Reading mutations in a minibinder against Setaria thioredoxin

The target is a thioredoxin from Setaria, possibly one domain of a longer protein: MAGLKENAQAKLAVIYFSASWCGPCRFIEPALKQMASTFADVEFIKIDVDELAEVAGEWKVEAMPTFILVKRGKEVSRVVGANKGELERNVEKQRLLISA

The starting design is a 77-residue minibinder: SKELAKKYAKKVKKEGKKILKEAKDEDKIYAILIMAYAIKQIKKNANDEKKMKEVLERVKNKGFSREELEKIHFRNQ

This is the structural model for those sequences.
């Protein structure tokens, strides 16, 4: 049965906090685009902290880039800084975990 | 106009902040998507005050579908 890919399992979302002045953000974005293509079951949401400071404040984001991994609205992990390998490992781990 | 869009963006952010603060954890992603989508719609429709008013009302009523909000996902950029 292909129910796992079609079920409303705890879908992983990655909230990517960036800013136009963030050099490291630009360097990691090609990898993020590849990850979004590879992990089609994961939502990748980019938030510009200069446009939506309220959202950054809600998650107490203090450095750019910061990636907050969320399942069912709860933070399950975060990666601070442009660490592609750490981010990909966290995304792969969290997307494969079955949580209900 | 840019001035009008700035005015409506400020109103959208004010309403969006309320939604985000009041949202349960399971609704926080939806609140974020509403805010991000609405801001983009305001910017796209800066010369159409009727549309900007509509966007603001939809923010107040949380009247956006998940499918509609999917357009702001990074992979669709």
């Amino acid at each position: 049965m292909a129910g796992l890919k079609e079920n409303a399992q705890a879908k992983l979302a990655v909230i990517y906090f960036s800013a136009s002045w963030c050099g490291p953000c630009r360097f990691i974005e090609p990898a993020l685009k590849q990850m979004a293509s590879t992990f089609a079951d994961v939502e990748f949401i980019k938030i510009d902290v200069d446009e939506l400071a309220e959202v950054a404040g809600e998650w107490k984001v203090e450095a750019m880039p910061t990636f907050i991994l969320v399942k069912r609205g709860k933070e399950v992990s975060r990666v601070v800084g442009a660490n592609k390998g750490e981010l990909e490992r966290n995304v792969e781990k969290q997307r494969l975990l079955i949580s209900a | 106009s840019k001035e009008l869009a700035k005015k409506y963006a400020k109103k959208v952010k004010k309403e969006g902040k309320k939604i985000l603060k009041e949202a349960k954890d399971e609704d926080k992603i939806y609140a974020i998507l509403i805010m991000a989508y609405a801001i983009k719609q305001i910017k796209k429709n800066a010369n159409d005050e009727k549309k900007m008013k509509e966007v603001l009302e939809r923010v107040k009523n949380k009247g956006f579908s998940r499918e509609e909000l999917e357009k702001i996902h990074f992979r669709n950029q």

All structures and binding effects described here come from computation, and none is an experimental finding.

The binder's second helix lays I29, I32, L33 and M35 on a nonpolar target surface formed by A13, I15, I45, I47, L52, V55, W59 and V70. Around it, binder K28 and K43 form salt bridges with target E58 and E51, while K13 and L20 reach over from the first helix. The binder's tail, H73 to R75, runs beside the target strand containing F44. Each mutant is compared with the reference, the best design so far, which is initially the starting design.

Binder I32, in the second helix, packs against target I47, V55 and W59. What does I32T do?

Result: The mutation is predicted to be tolerated, with little change, and the reference stays. Threonine still touches I47 and V55 and forms a hydrogen bond with W59. Its branched shape resembles isoleucine's, and the new bond may offset the lost nonpolar surface.

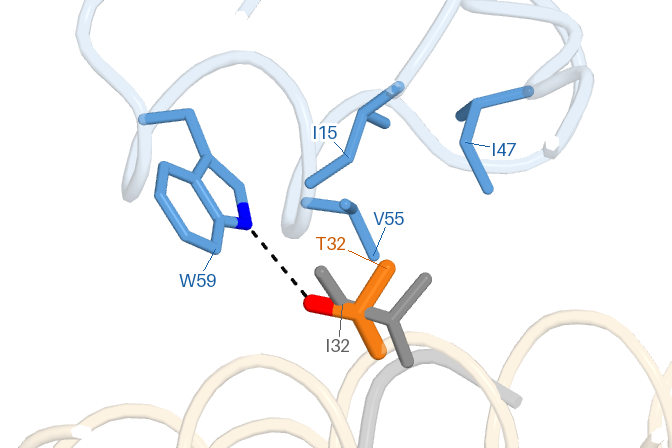
I32T beside target I15, I47, V55 and W59, with the old side chain gray, the new one orange and target residues blue. Dashes in these pictures mark polar contacts in a single prediction; only those that persist from model to model count as bonds in the text.

Binder K13, in the first helix, hydrogen-bonds to the backbone of target E51 and rests against E54. How does K13R fare?

Result: Predicted affinity increases, and K13R is carried forward in the new reference. Arginine gives up the backbone bond in this model but makes a salt bridge with E54, while binder I39 settles against target E51 and L52. Arginine's broad, positively charged tip probably suits this acidic edge.

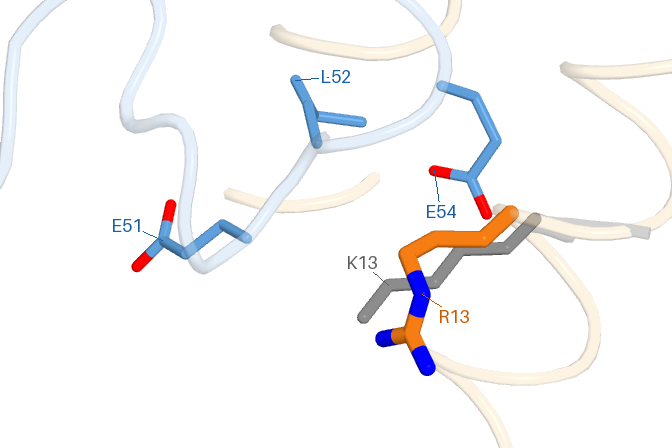
K13R with target E51, L52 and E54.

Binder R13 now lies against target E54 and pairs with its charge. What follows from R13H?

Result: Computed binding goes down, so arginine stays. Histidine hydrogen-bonds to E54 and the E51 backbone and touches L52, but the salt bridge and the I39 packing disappear. A shorter, mostly neutral side chain seems a poor substitute for the charge pair.

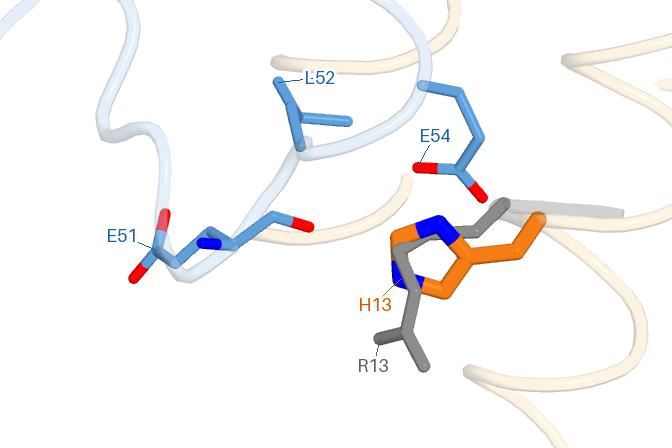
R13H with target E51, L52 and E54.

In the binder's tail, F74 touches target E29, L32, K33, F44 and K46, and shares a backbone hydrogen bond with F44. What happens with F74H?

Result: The mutation is predicted to be severely damaging. Histidine keeps no stable contact with the target, and its neighbors H73 and R75 lose hydrogen bonds to target E43 and A36. The smaller, more polar ring probably cannot hold the tail in place.

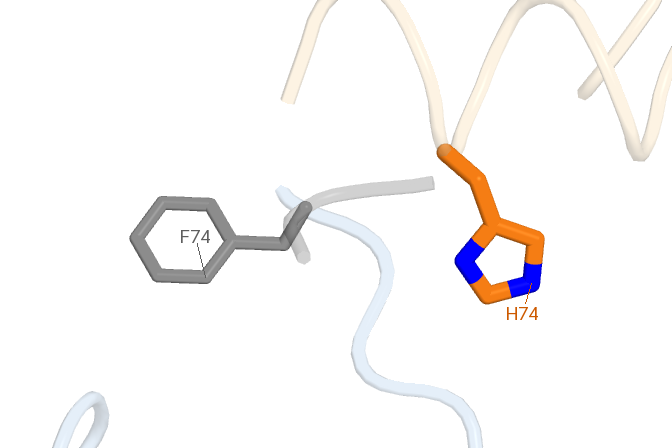
F74H, with the reference binder laid onto the mutant's pose.

Binder I29, in the second helix, sits on target A13, I15 and V70. What is the effect of I29F?

Result: Predicted affinity decreases. Phenylalanine keeps A13 and I15 but leaves V70 for E43 and I45, and nearby binder D25 and K28 lose packing against target K74 and G73. The rigid ring may fit this patch less well than a compact, branched side chain.

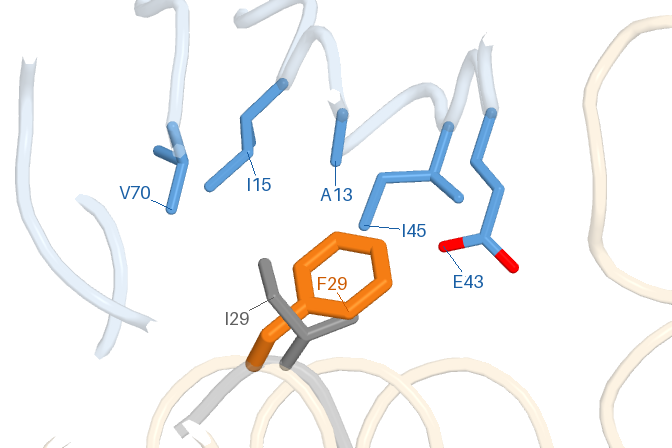
I29F with target A13, I15, E43, I45 and V70.

Binder F74 lies among target E29, L32, K33, F44 and K46. How does F74A compare?

Result: Computed binding goes down sharply. Alanine makes no lasting target contact, and even the backbone bond to F44 is gone. That backbone pairing apparently depends on a substantial nonpolar side chain to seat it.

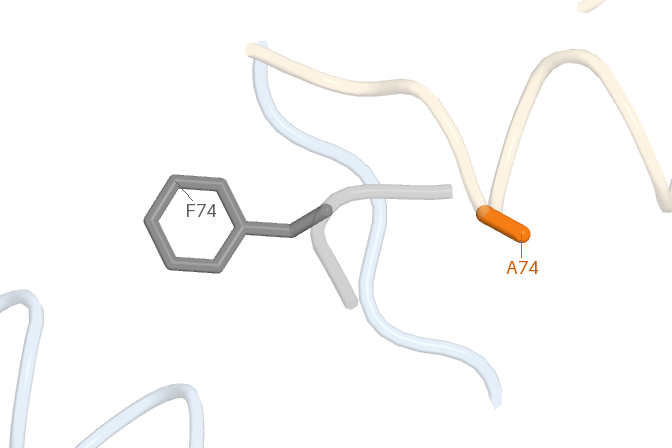
F74A, with the reference binder laid onto the mutant's pose.

The ring of binder F74 reaches target E29 as well as L32, K33, F44 and K46. What does F74Y, which adds a hydroxyl, do?

Result: This mutation is predicted to be harmful, though less so than histidine or alanine. Tyrosine keeps the backbone bond and most of the packing, and it hydrogen-bonds to E29. The contacts do not explain the loss, although removing water from the hydroxyl might cost more than the new bond returns.

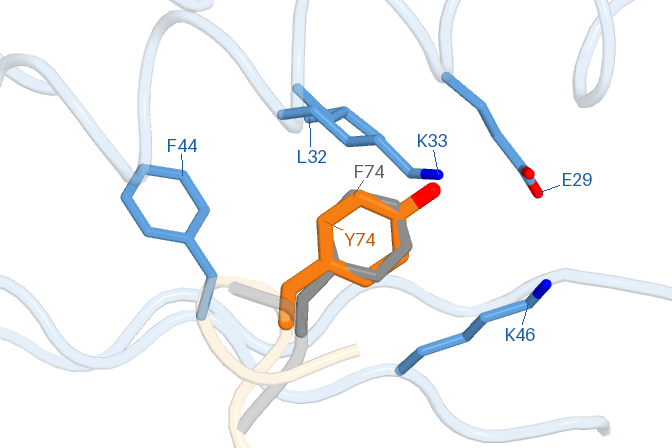
F74Y with target E29, L32, K33, F44 and K46.

Binder K43, in the second helix, packs against target E51 and forms a salt bridge with it. What comes of K43I?

Result: Predicted affinity decreases. Isoleucine still touches E51 but cannot pair with its charge. The lost salt bridge is the likely cause, and a hydrogen bond gained between binder R13 and the E51 backbone does not make up the difference.

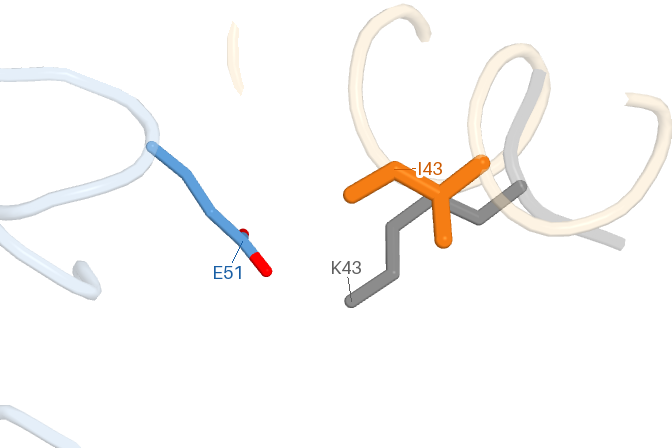
K43I with target E51.

Binder H73, in the tail, rests on target E43 and hydrogen-bonds to it. How does H73N fare?

Result: The change is predicted to be harmless but brings no clear gain, so histidine stays. Asparagine only grazes V42, E43 and F44, while binder R75 gains a hydrogen bond to the backbone of target A40. The histidine's contacts seem to contribute little, or to be easily offset.

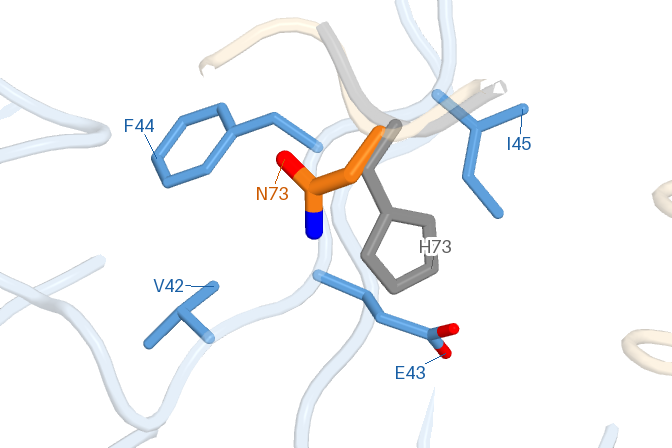
H73N with target V42, E43, F44 and I45.

Binder I32 fills the space by target I47, V55 and W59. What happens with I32M?

Result: Computed binding goes down. Methionine keeps V55 and W59 but trades I47 for I15. Since threonine is tolerated here and retains I47, a side chain that branches near the backbone may matter more than nonpolar character alone.

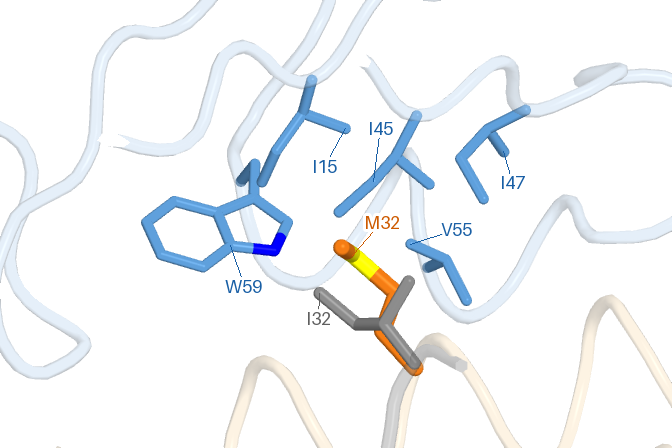
I32M with target I15, I45, I47, V55 and W59.

In the reference, binder R75 in the tail packs on target A36 and hydrogen-bonds to the backbones of A36, F39 and V42. What does R75W do?

Result: The mutation is predicted to be damaging. Tryptophan touches Y16, L32, A36, F44 and K46 but makes none of those hydrogen bonds. Arginine can donate to several backbone carbonyls at once, which seems to be worth more here than broader packing.

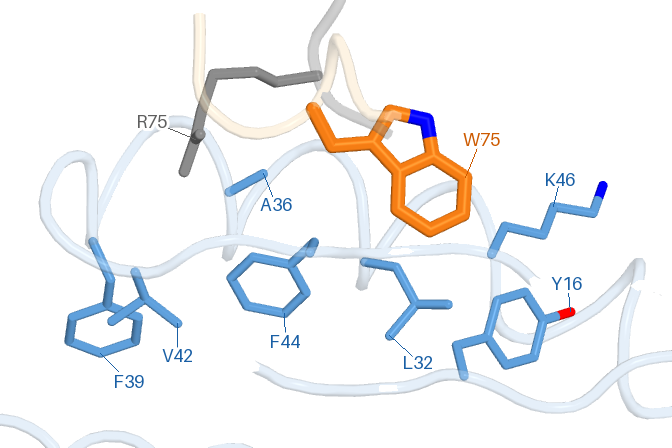
R75W with target Y16, L32, A36, F39, V42, F44 and K46.

Binder I29 covers target A13, I15 and V70. What is the effect of I29M?

Result: Predicted affinity decreases. Methionine touches the same residues, so the contacts offer no explanation. Taken with the phenylalanine mutant, the result suggests that this patch prefers isoleucine's compact shape to a longer side chain.

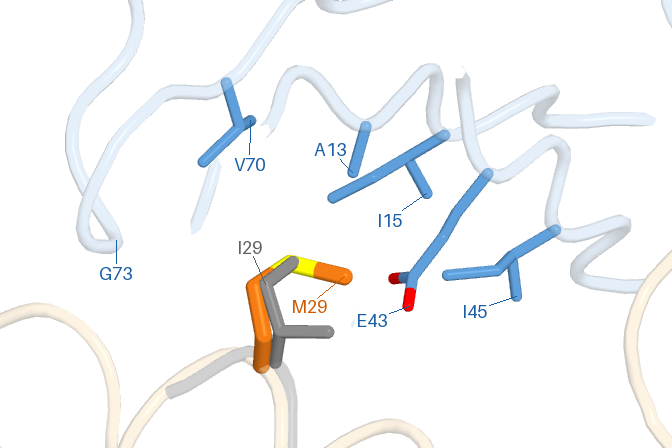
I29M with target A13, I15, E43, I45, V70 and G73.

Binder D25, at the start of the second helix, lies against target K74 and forms a salt bridge with it in the reference. What follows from D25F?

Result: Computed binding goes down. Phenylalanine rests on target G73 and no longer engages K74. A little packing on glycine probably cannot replace the charge pair.

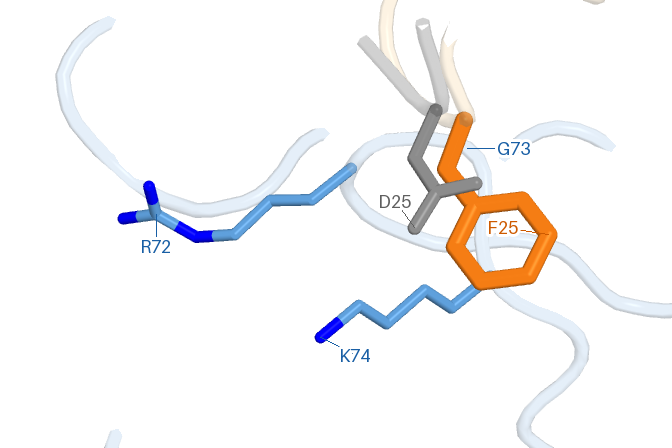
D25F with target R72, G73 and K74.

Binder I32 meets target I47, V55 and W59. How does I32A compare?

Result: Predicted affinity decreases steeply. Alanine still touches V55 and W59 but no longer reaches I47, and the salt bridges from binder R13 to target E54 and from binder D25 to target K74 both vanish. An underfilled center may unsettle the edges of the interface too.

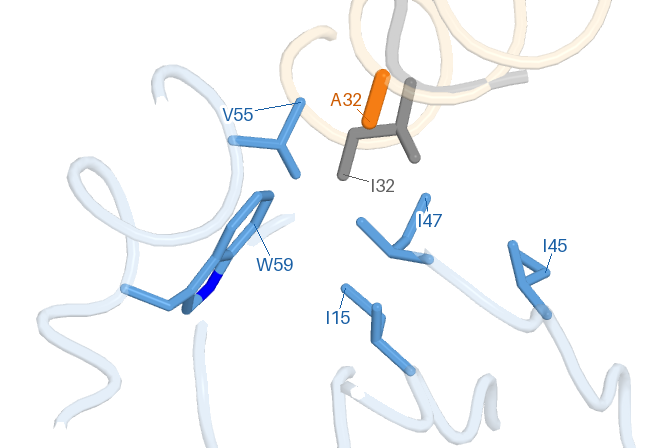
I32A with target I15, I45, I47, V55 and W59.

Binder F74 contacts target E29, L32, K33, F44 and K46 while pairing with the F44 backbone. What happens with F74I?

Result: The mutation is predicted to be advantageous, and F74I joins K13R in the new reference. Isoleucine keeps the backbone bond and the packing on K33, F44 and K46, and exchanges E29 and L32 for I45. Branching near the backbone favors an extended chain, which may suit pairing with the target strand. The site seems to need nonpolar bulk, but not an aromatic ring.

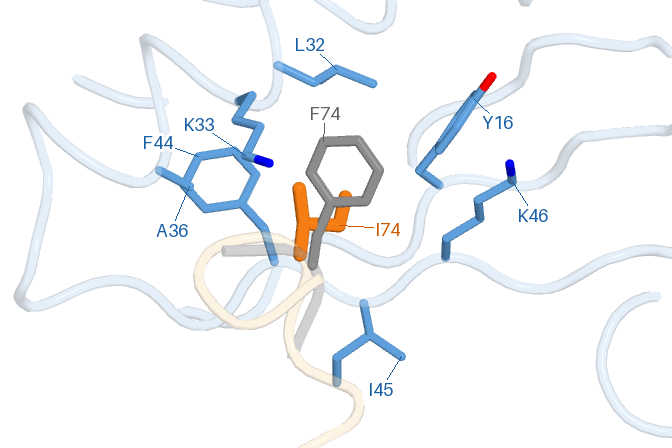
F74I with target Y16, L32, K33, A36, F44, I45 and K46.

In this reference, binder D25 packs and forms a salt bridge with target K74, and shares a backbone hydrogen bond with G73. What does D25E do?

Result: The change is predicted to be harmful, so aspartate stays. Glutamate has the same charge but only brushes R72, G73 and K74, losing both the salt bridge and the backbone bond. Its extra carbon probably puts the charge out of position.

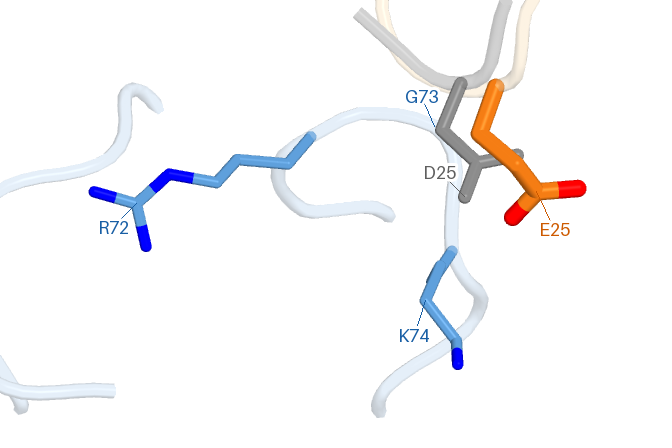
D25E with target R72, G73 and K74.

The best design overall carries K13R and F74I. Its predicted affinity is far higher than the starting design's, and its interface is modelled with confidence.

Its sequence is: SKELAKKYAKKVRKEGKKILKEAKDEDKIYAILIMAYAIKQIKKNANDEKKMKEVLERVKNKGFSREELEKIHIRNQ

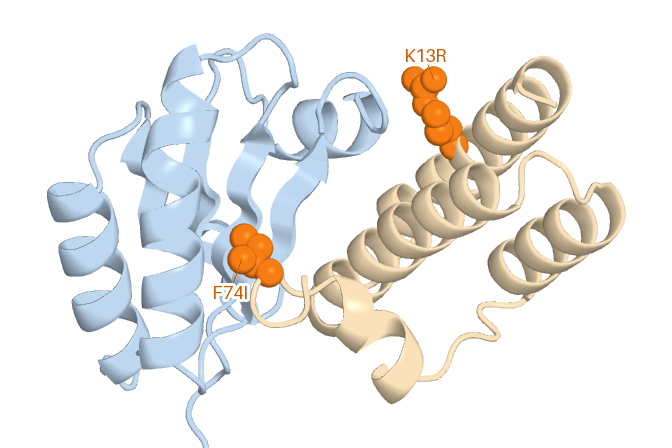
The final complex, with the target pale blue, the binder pale orange and the side chains that differ from the start as orange spheres.

The predictions favor compact, branched side chains at the center of the interface: isoleucine at binder position 29, over target A13, I15 and V70, and isoleucine or threonine at 32, against target I47, V55 and W59. In the tail, they favor isoleucine at binder position 74, paired with the backbone of target F44, and arginine at 75 to bond with backbone carbonyls near target A36. Binder position 73 accepts either histidine or asparagine. Around the rim, they favor opposite charges of suitable reach: binder R13 for target E54, binder K43 for target E51, and binder D25 for target K74.

The largest predicted losses come from alanine at binder position 32 or 74 and histidine at 74. The predictions also argue against methionine at 29 or 32, phenylalanine at 29, tyrosine at 74, lengthening D25, and trading the rim's salt bridges or R75's hydrogen bonds for nonpolar contact.